Side-chain requirements for a nanobody against a TerB family protein

A largely helical surface that mixes hydrocarbon with charged and neutral polar groups poses a double problem: a binder must cover the nonpolar parts while leaving buried polar atoms with partners. The surface considered here belongs to a bacterial TerB family tellurite resistance protein, possibly a single domain of it, and the binder is a nanobody. All structures are models, and all effects on binding are predicted from them, not measured.

Target sequence: MFLNKLSNNEKNAFLELAHYIARSDNDFSDKQKAIIQTYCLEMQINNIDFNQSSFEIKSVLENFKTENSQKIILLELMALVYSDNILHDKERDVLNQIIEIFNFNPALLNVYSEWTKSILAITAQGQALLEL

Starting nanobody: QVQLVESGGGLVQAGGSLRLSCGASGTISEIPRLGWYRQASGKQRELVASIFADDTLDYADSVKGRFTISRDNAKNTVYLQMNSLKPEDTAVYYCKATTFPFYVEFNYWGQGTQVTVSS

Modelled complex:
């Protein structure tokens, strides 16, 4: 949705972060793989072979220099983690870690979570109306 | 909205080969996941093969080594090359496109093409 507002360095960093969080609970689903493909299409970058052993979250997050970019990536990750309408514990832990590193109010997670659930519900309803 | 039209189905003897084509109305290079499914009479529709936008491939165990999914972005077409066909491969074959507008899964299906493998 908002990924085209990121710089090229931020787009590459976001893609690494998305792979990291999707793999955090060992349930990297086909739906999450397809959402990551959707991110790549929006950002107009190639997908990557993610190397978990070289990933360091604080280093990756340093690429997001503005509050606007930090909020964009947090909001966009919500779609990935809510792909099955359930926020798993390990994914929640990663999101809380990101909020702590960016020094955001912890309540922001709930606000973005509710916004994401609403968009998913309205979009699914809209598709159902077109198919009826 | 993506419209899909399958072609290339027909009758073939066991051991034979067949190539299915799926023409799309949208730009297939912009579709996160494309795939082939099949439905035998009296059975549920099952995945045969899928291809992601980055060319990652997935195959059902029953077709590995015999079937190959591919795409041609310039022709806006997805293919299924079916080799060493068996009577058990007899089914209606459907092309599927999966998109994620606002990250909600939208699935588009073709009308299907019949494949019949005789012994």
């Amino acid at each position: 949705m908002f990924l085209n507002k990121l710089s090229n360095n931020e787009k590459n960093a976001f893609l690494e972060l998305a792979h990291y969080i999707a793999r955090s609970d060992n349930d990297f689903s086909d739906k999450q793989k397809a959402i990551i493909q959707t991110y790549c299409l929006e950002m107009q970058i190639n997908n990557i072979d993610f190397n978990q052993s070289s990933f360091e979250i604080k280093s990756v997050l340093e690429n997001f220099k503005t509050e606007n970019s930090q909020k964009i990536i947090l909001l966009e990750l919500m779609a990935l983690v809510y792909s099955d309408n359930i926020l798993h514990d390990k994914e929640r832990d990663v999101l809380n870690q990101i909020i702590e590193i960016f020094n955001f109010n912890p309540a922001l997670l709930n606000v973005y979570s509710e916004w994401t659930k609403s968009i998913l519900a309205i979009t699914a309803q809209g598709q159902a109306l077109l198919e009826l | 909205q993506v419209q899909l039209v399958e072609s290339g189905g027909g009758l073939v003897q066991a051991g034979g080969s067949l190539r299915l084509s799926c023409g799309a109305s949208g730009t297939i290079s912009e579709i996160p996941r494309l795939g082939w499914y099949r439905q035998a009479s009296g059975k549920q529709r099952e995945l045969v093969a899928s291809i992601f936008a980055d060319d990652t491939l997935d195959y059902a165990d029953s077709v590995k080594g015999r079937f190959t999914i591919s795409r041609d972005n310039a022709k806006n077409t997805v293919y299924l090359q079916m080799n060493s066909l068996k009577p058990e491969d007899t089914a209606v074959y459907y092309c599927k496109a999966t998109t994620f507008p606002f990250y909600v899964e939208f699935n588009y299906w073709g009308q299907g093409t019949q494949v019949t493998v005789s012994s």

Residues are numbered sequentially along each chain, without an antibody numbering scheme. Each trial makes replacements in the reference, the best design up to that point.

In the first trial, D54E+F106W is predicted to make binding much weaker. In the reference, Asp54 of CDR2 hydrogen-bonds to target Gln37 and Asn47, while Phe106 of CDR3 rests against target Thr123 and Gln127. Both side chains grow, and the variant cannot be placed reliably on the target, so neither replacement can yet be singled out.

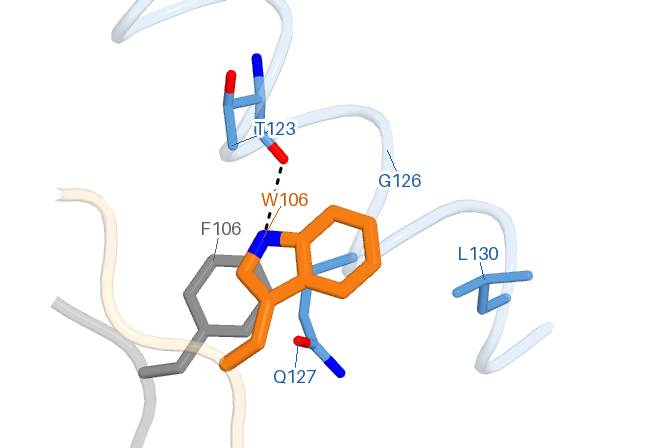
F106W beside target Thr123, Gly126, Gln127 and Leu130, with the old side chain gray, the new one orange and target residues blue. Only one of the repeated predictions is pictured each time, with dashes for its possible hydrogen bonds; only those that persist from model to model count as bonds in the text.

D54E alone also appears to bind far less strongly than the reference, again without a dependable bound model. Glutamate keeps the charge but adds a methylene, which plausibly carries the carboxylate past the amides of target Gln37 and Asn47. This replacement suffices to account for the preceding loss, leaving the effect of F106W unknown.

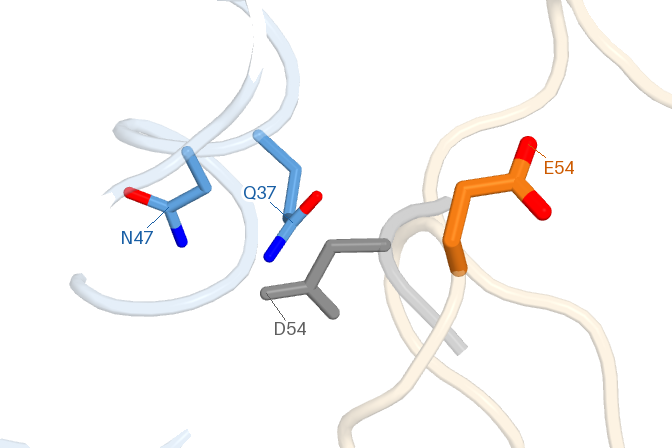
D54E laid onto the earlier design's pose, near target Gln37 and Asn47.

Set against the reference, F100W is computed to be worse. Phe100 of CDR3 lies on target Lys31, Ala34, Ile35 and Thr38, and tryptophan retains all but Thr38. Elsewhere, binder Arg33 loses its salt bridge to target Asp30, and binder Tyr103 loses its hydrogen bond to the Met1 backbone and its packing against Glu76. The larger ring seems to disturb the seating of the surrounding loops.

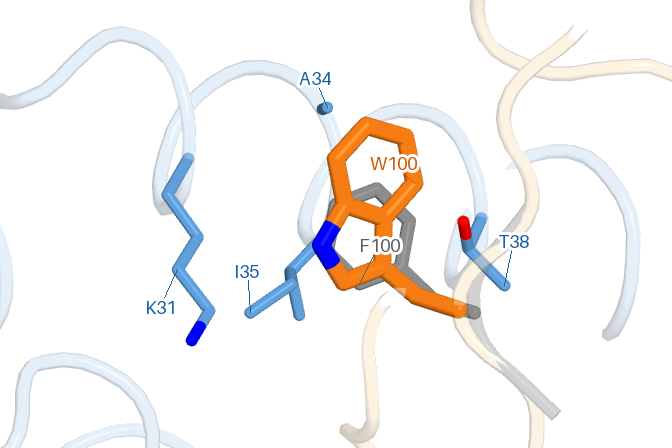
F100W among target Lys31, Ala34, Ile35 and Thr38.

Introducing F100I+Y103N should weaken binding greatly, and no reliable complex emerges. The pair removes aromatic rings from CDR3, including that of Tyr103, which touches target Met1, Thr38, Tyr39 and Ala79 and hydrogen-bonds to Glu76. Asparagine is probably too short to span these residues, although this trial cannot separate the replacements.

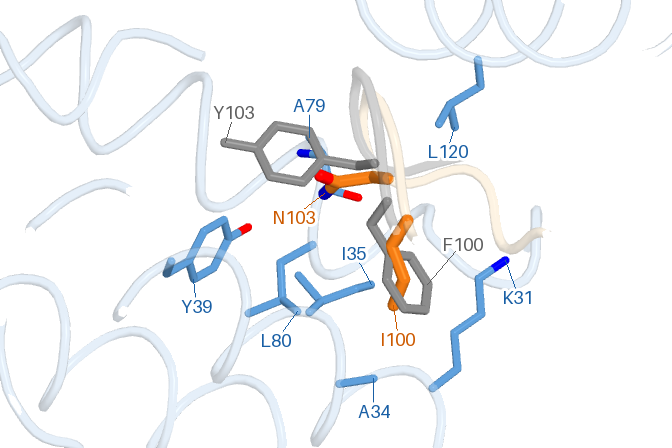
F100I+Y103N with target Lys31, Ala34, Ile35, Tyr39, Ala79, Leu80 and Leu120.

The P32K+E105D variant is modelled as binding far less strongly than the reference, and its position on the target is uncertain. Pro32 of CDR1 normally lies against target Thr38 and Leu41, and Glu105 of CDR3 forms a salt bridge with target Lys31. Lysine exchanges a rigid ring for a flexible, charged chain, while aspartate shortens the acid's reach. Either could be responsible.

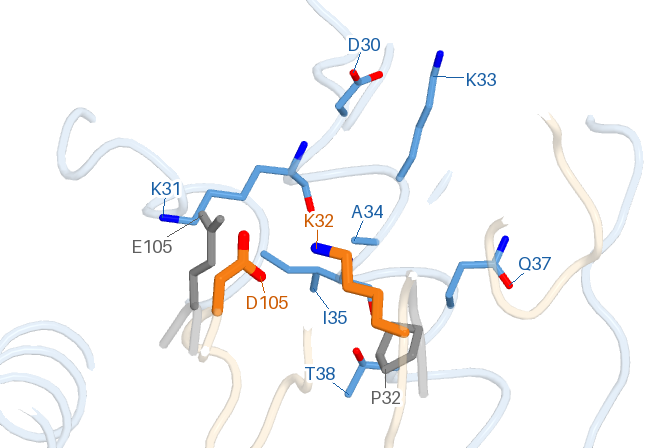
P32K+E105D laid onto the earlier design's pose, along target Asp30, Lys31, Lys33, Ala34, Ile35, Gln37 and Thr38.

For F52I+F102Y, the predicted comparison with the reference is strongly unfavorable, with no trustworthy bound arrangement. Phe52 of CDR2 covers target Lys33, Ala34 and Gln37, and Phe102 of CDR3 meets target Met1 and Thr123. Losing the flat face at 52 or lengthening the side chain at 102 might each spoil the fit.

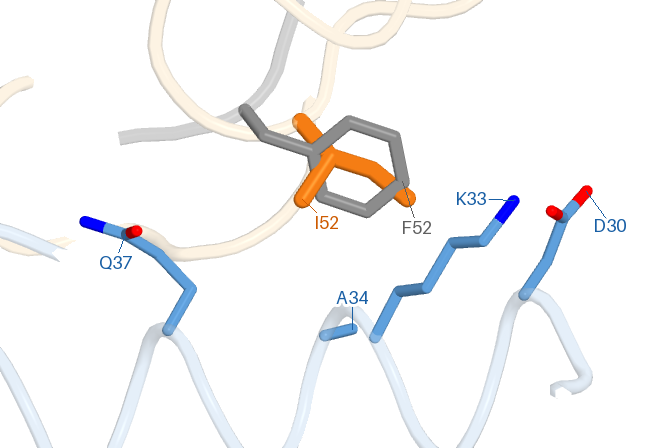
F52I beside target Asp30, Lys33, Ala34 and Gln37.

On its own, F100I is expected to make binding much tighter, and it enters the reference. Isoleucine keeps only target Ala34 and Ile35 from the patch that phenylalanine covered. Binder Tyr103, however, gains hydrogen bonds to target Tyr39 and the Glu76 backbone, and its own backbone bonds to Lys31. These gains apparently outweigh the loss of its bond to Met1 and of the salt bridge between binder Glu105 and target Lys31.

Taken with the tryptophan result, this suggests that a compact side chain at 100 lets Tyr103 settle more favorably. It also implicates Y103N in the earlier decline of F100I+Y103N.

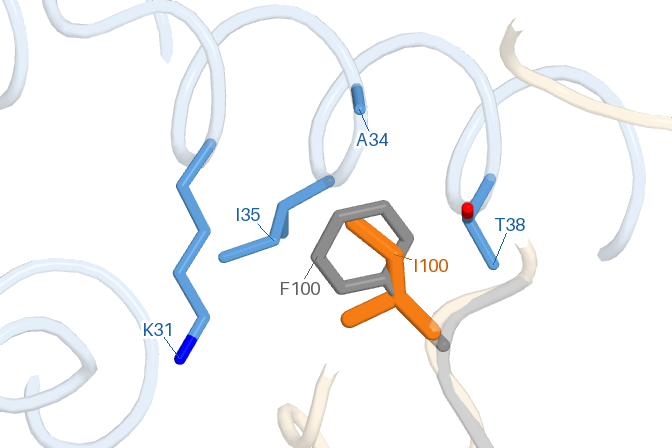
F100I among target Lys31, Ala34, Ile35 and Thr38.

With D54N, the nanobody seems in the models to bind far less strongly than this new reference. Asparagine keeps a hydrogen bond to target Gln37 but loses the backbone bond and packing there, along with all contact with Asn47. Binder Asp58 no longer lies near the like-charged target Asp30, yet this does not compensate. Since glutamate preserves charge and asparagine preserves size, position 54 appears to need both properties together.

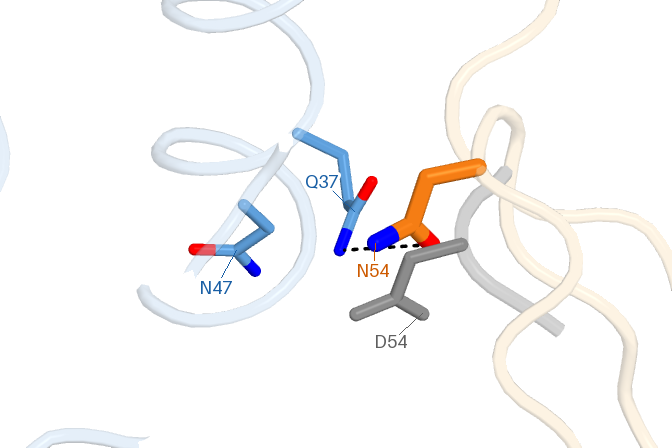
D54N near target Gln37 and Asn47.

Relative to the reference, F52Y+F102N is computed to be better, and both replacements are carried forward. Tyr52 stays on target Lys33 and Gln37 but leaves Ala34, while neighboring binder Ala53 gains a backbone hydrogen bond to Gln37. Asn102 preserves the contacts with target Met1 and Thr123, adds Ile119 and hydrogen-bonds to Thr123. A small amide is a reasonable partner for threonine, but the gain belongs to the pair.

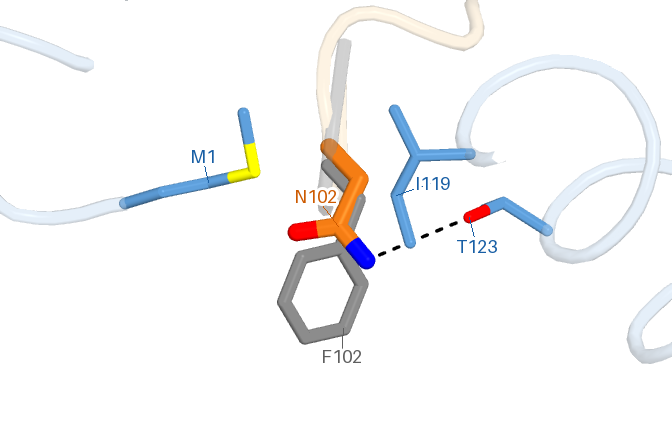
F102N beside target Met1, Ile119 and Thr123.

Adding F106Y should leave binding about the same, and the reference is retained. Tyrosine remains against target Gln127 and trades packing on Thr123 for a hydrogen bond to its backbone, while binder Tyr52 regains Ala34. The new bond may do little more than repay the lost packing and the cost of taking a hydroxyl out of water.

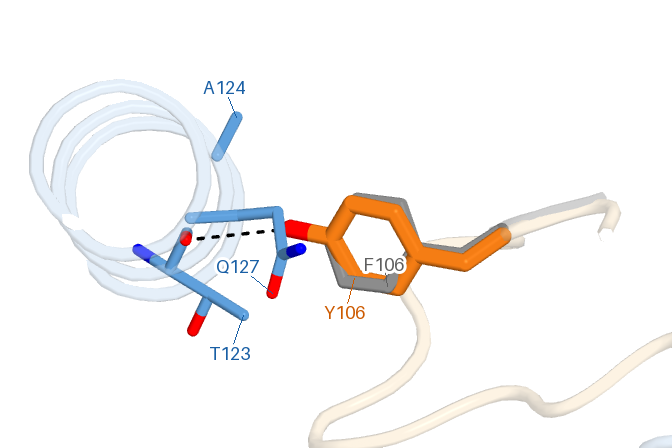
F106Y near target Thr123, Ala124 and Gln127.

The P32E variant is predicted to bind far less strongly than the reference and yields no dependable complex. By this stage binder Pro32 sits against target Ala34 and Gln37. Both charged substitutes have now accompanied large losses, though only glutamate is tested alone. Proline may matter through its small nonpolar surface, its restraint of CDR1, or both.

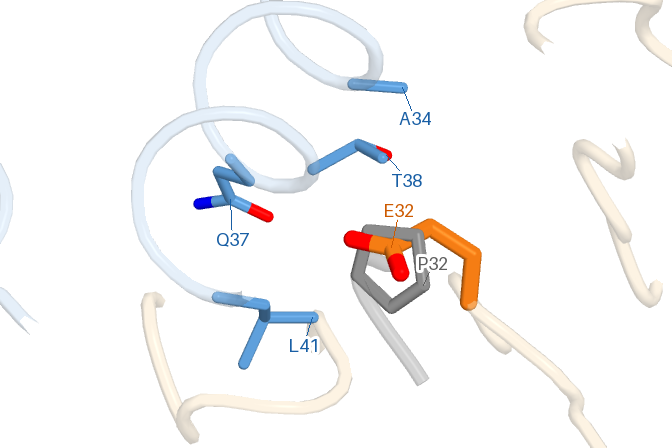
P32E beside target Ala34, Gln37, Thr38 and Leu41.

Compared with the reference, Y108I is computed to be roughly equivalent and is not retained. Tyr108 of CDR3 only grazes target Gln127, and isoleucine makes no persistent contact. Binder Tyr52 picks up target Ala34, while binder Glu105 and Phe106 slip off Lys31 and Thr123, respectively. Position 108 seems to contribute little directly.

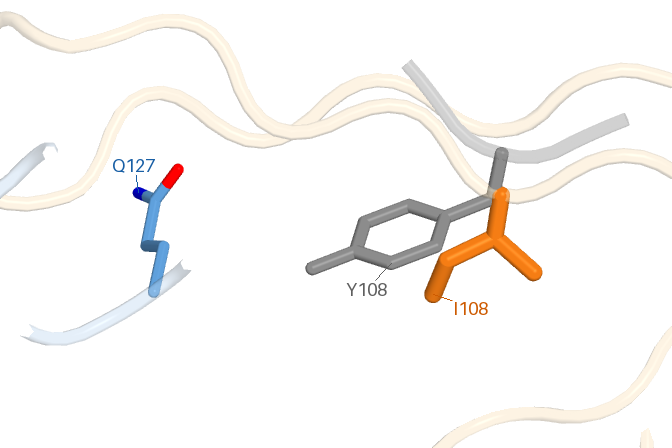
Y108I near target Gln127.

Introducing Y52W should make binding tighter, and this variant becomes the reference. Tryptophan keeps target Lys33 and Gln37 and extends to Asp30 and Ala34. Binder Ala53 now lies against Gln37, although binder Pro32 loses it. The broad indole probably covers more of this helix face, including the hydrocarbon portions of its polar side chains. The contrast with position 100 shows that the value of bulk depends on where it is placed.

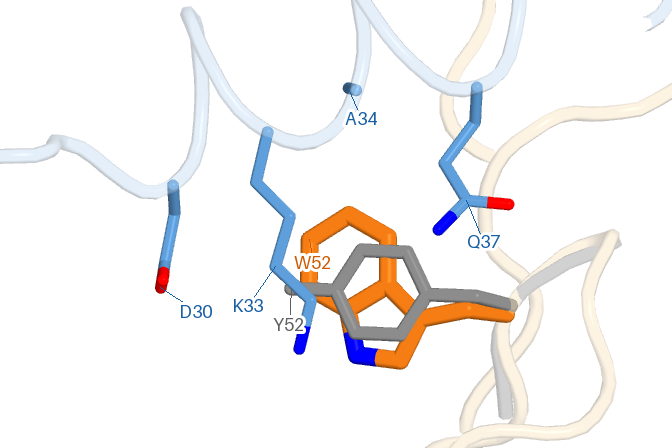
Y52W against target Asp30, Lys33, Ala34 and Gln37.

The S29G variant appears, by prediction, to bind about as strongly as the reference, which stays unchanged. Serine and glycine at this CDR1 position both merely brush target Leu41, so the hydroxyl presumably adds little.

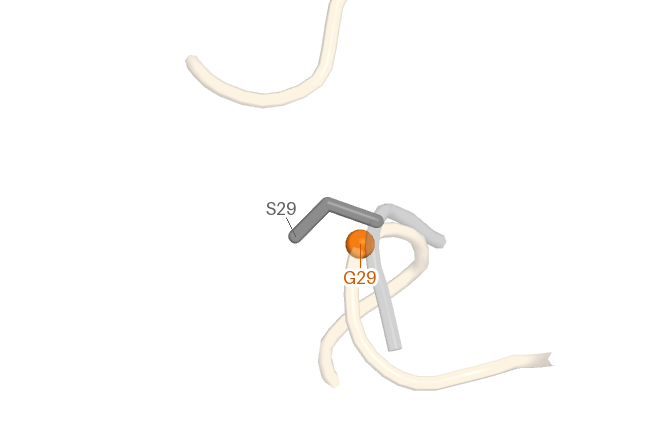
S29G, with no target residue close enough to be drawn.

Against the reference, S29Y+D58Y is computed to be worse and is set aside. Tyr29 remains as marginal to target Leu41 as serine was, and neither aspartate nor tyrosine at binder position 58 holds a lasting contact with the target. The contacts do not explain this decline.

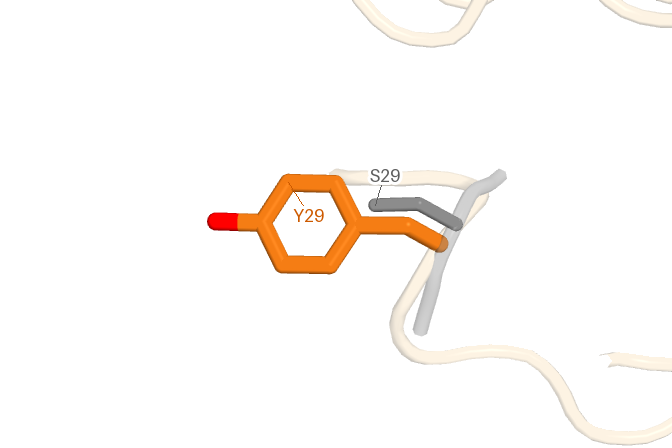
S29Y, with no target residue near enough to be shown.

The best design overall therefore differs from the start by F52W+F100I+F102N. It is predicted to bind far better, and its interface is modelled with confidence.

Final nanobody: QVQLVESGGGLVQAGGSLRLSCGASGTISEIPRLGWYRQASGKQRELVASIWADDTLDYADSVKGRFTISRDNAKNTVYLQMNSLKPEDTAVYYCKATTIPNYVEFNYWGQGTQVTVSS

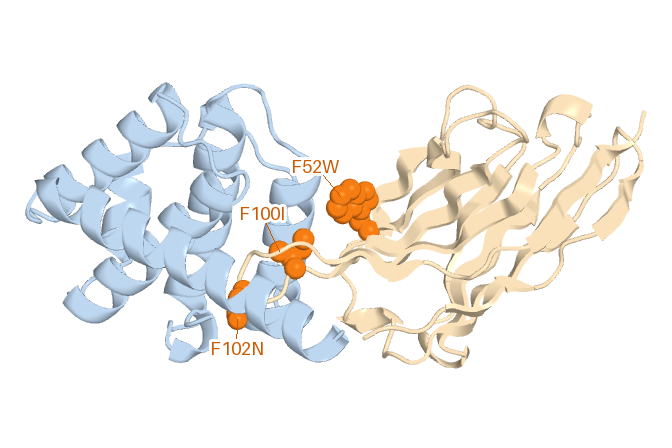
The final complex, with the target pale blue, the binder pale orange and the side chains that differ from the start as orange spheres.

The predictions favor a binder that lays a broad aromatic, preferably tryptophan, at position 52 across the target helix from Asp30 to Gln37, with aspartate at 54 engaging Gln37 and Asn47. In CDR3 they favor compact isoleucine at 100 against target Ala34 and Ile35, beside a tyrosine at 103 that lies among Met1, Ile35, Ala79 and Leu80 and hydrogen-bonds to Tyr39 and Glu76. Asparagine at 102 suits target Thr123, though its support comes only from a paired replacement. Proline is favored at 32, and phenylalanine or tyrosine serves at 106. Binder Arg33, paired with target Asp30, and Val104, against Leu120 and Thr123, also belong to the interface but remain untested.

The same predictions argue against lengthening or neutralizing Asp54, enlarging position 100, shrinking Tyr103 or placing a charge at 32. The replacements tried at the peripheral positions 29, 58 and 108 offer no predicted gain.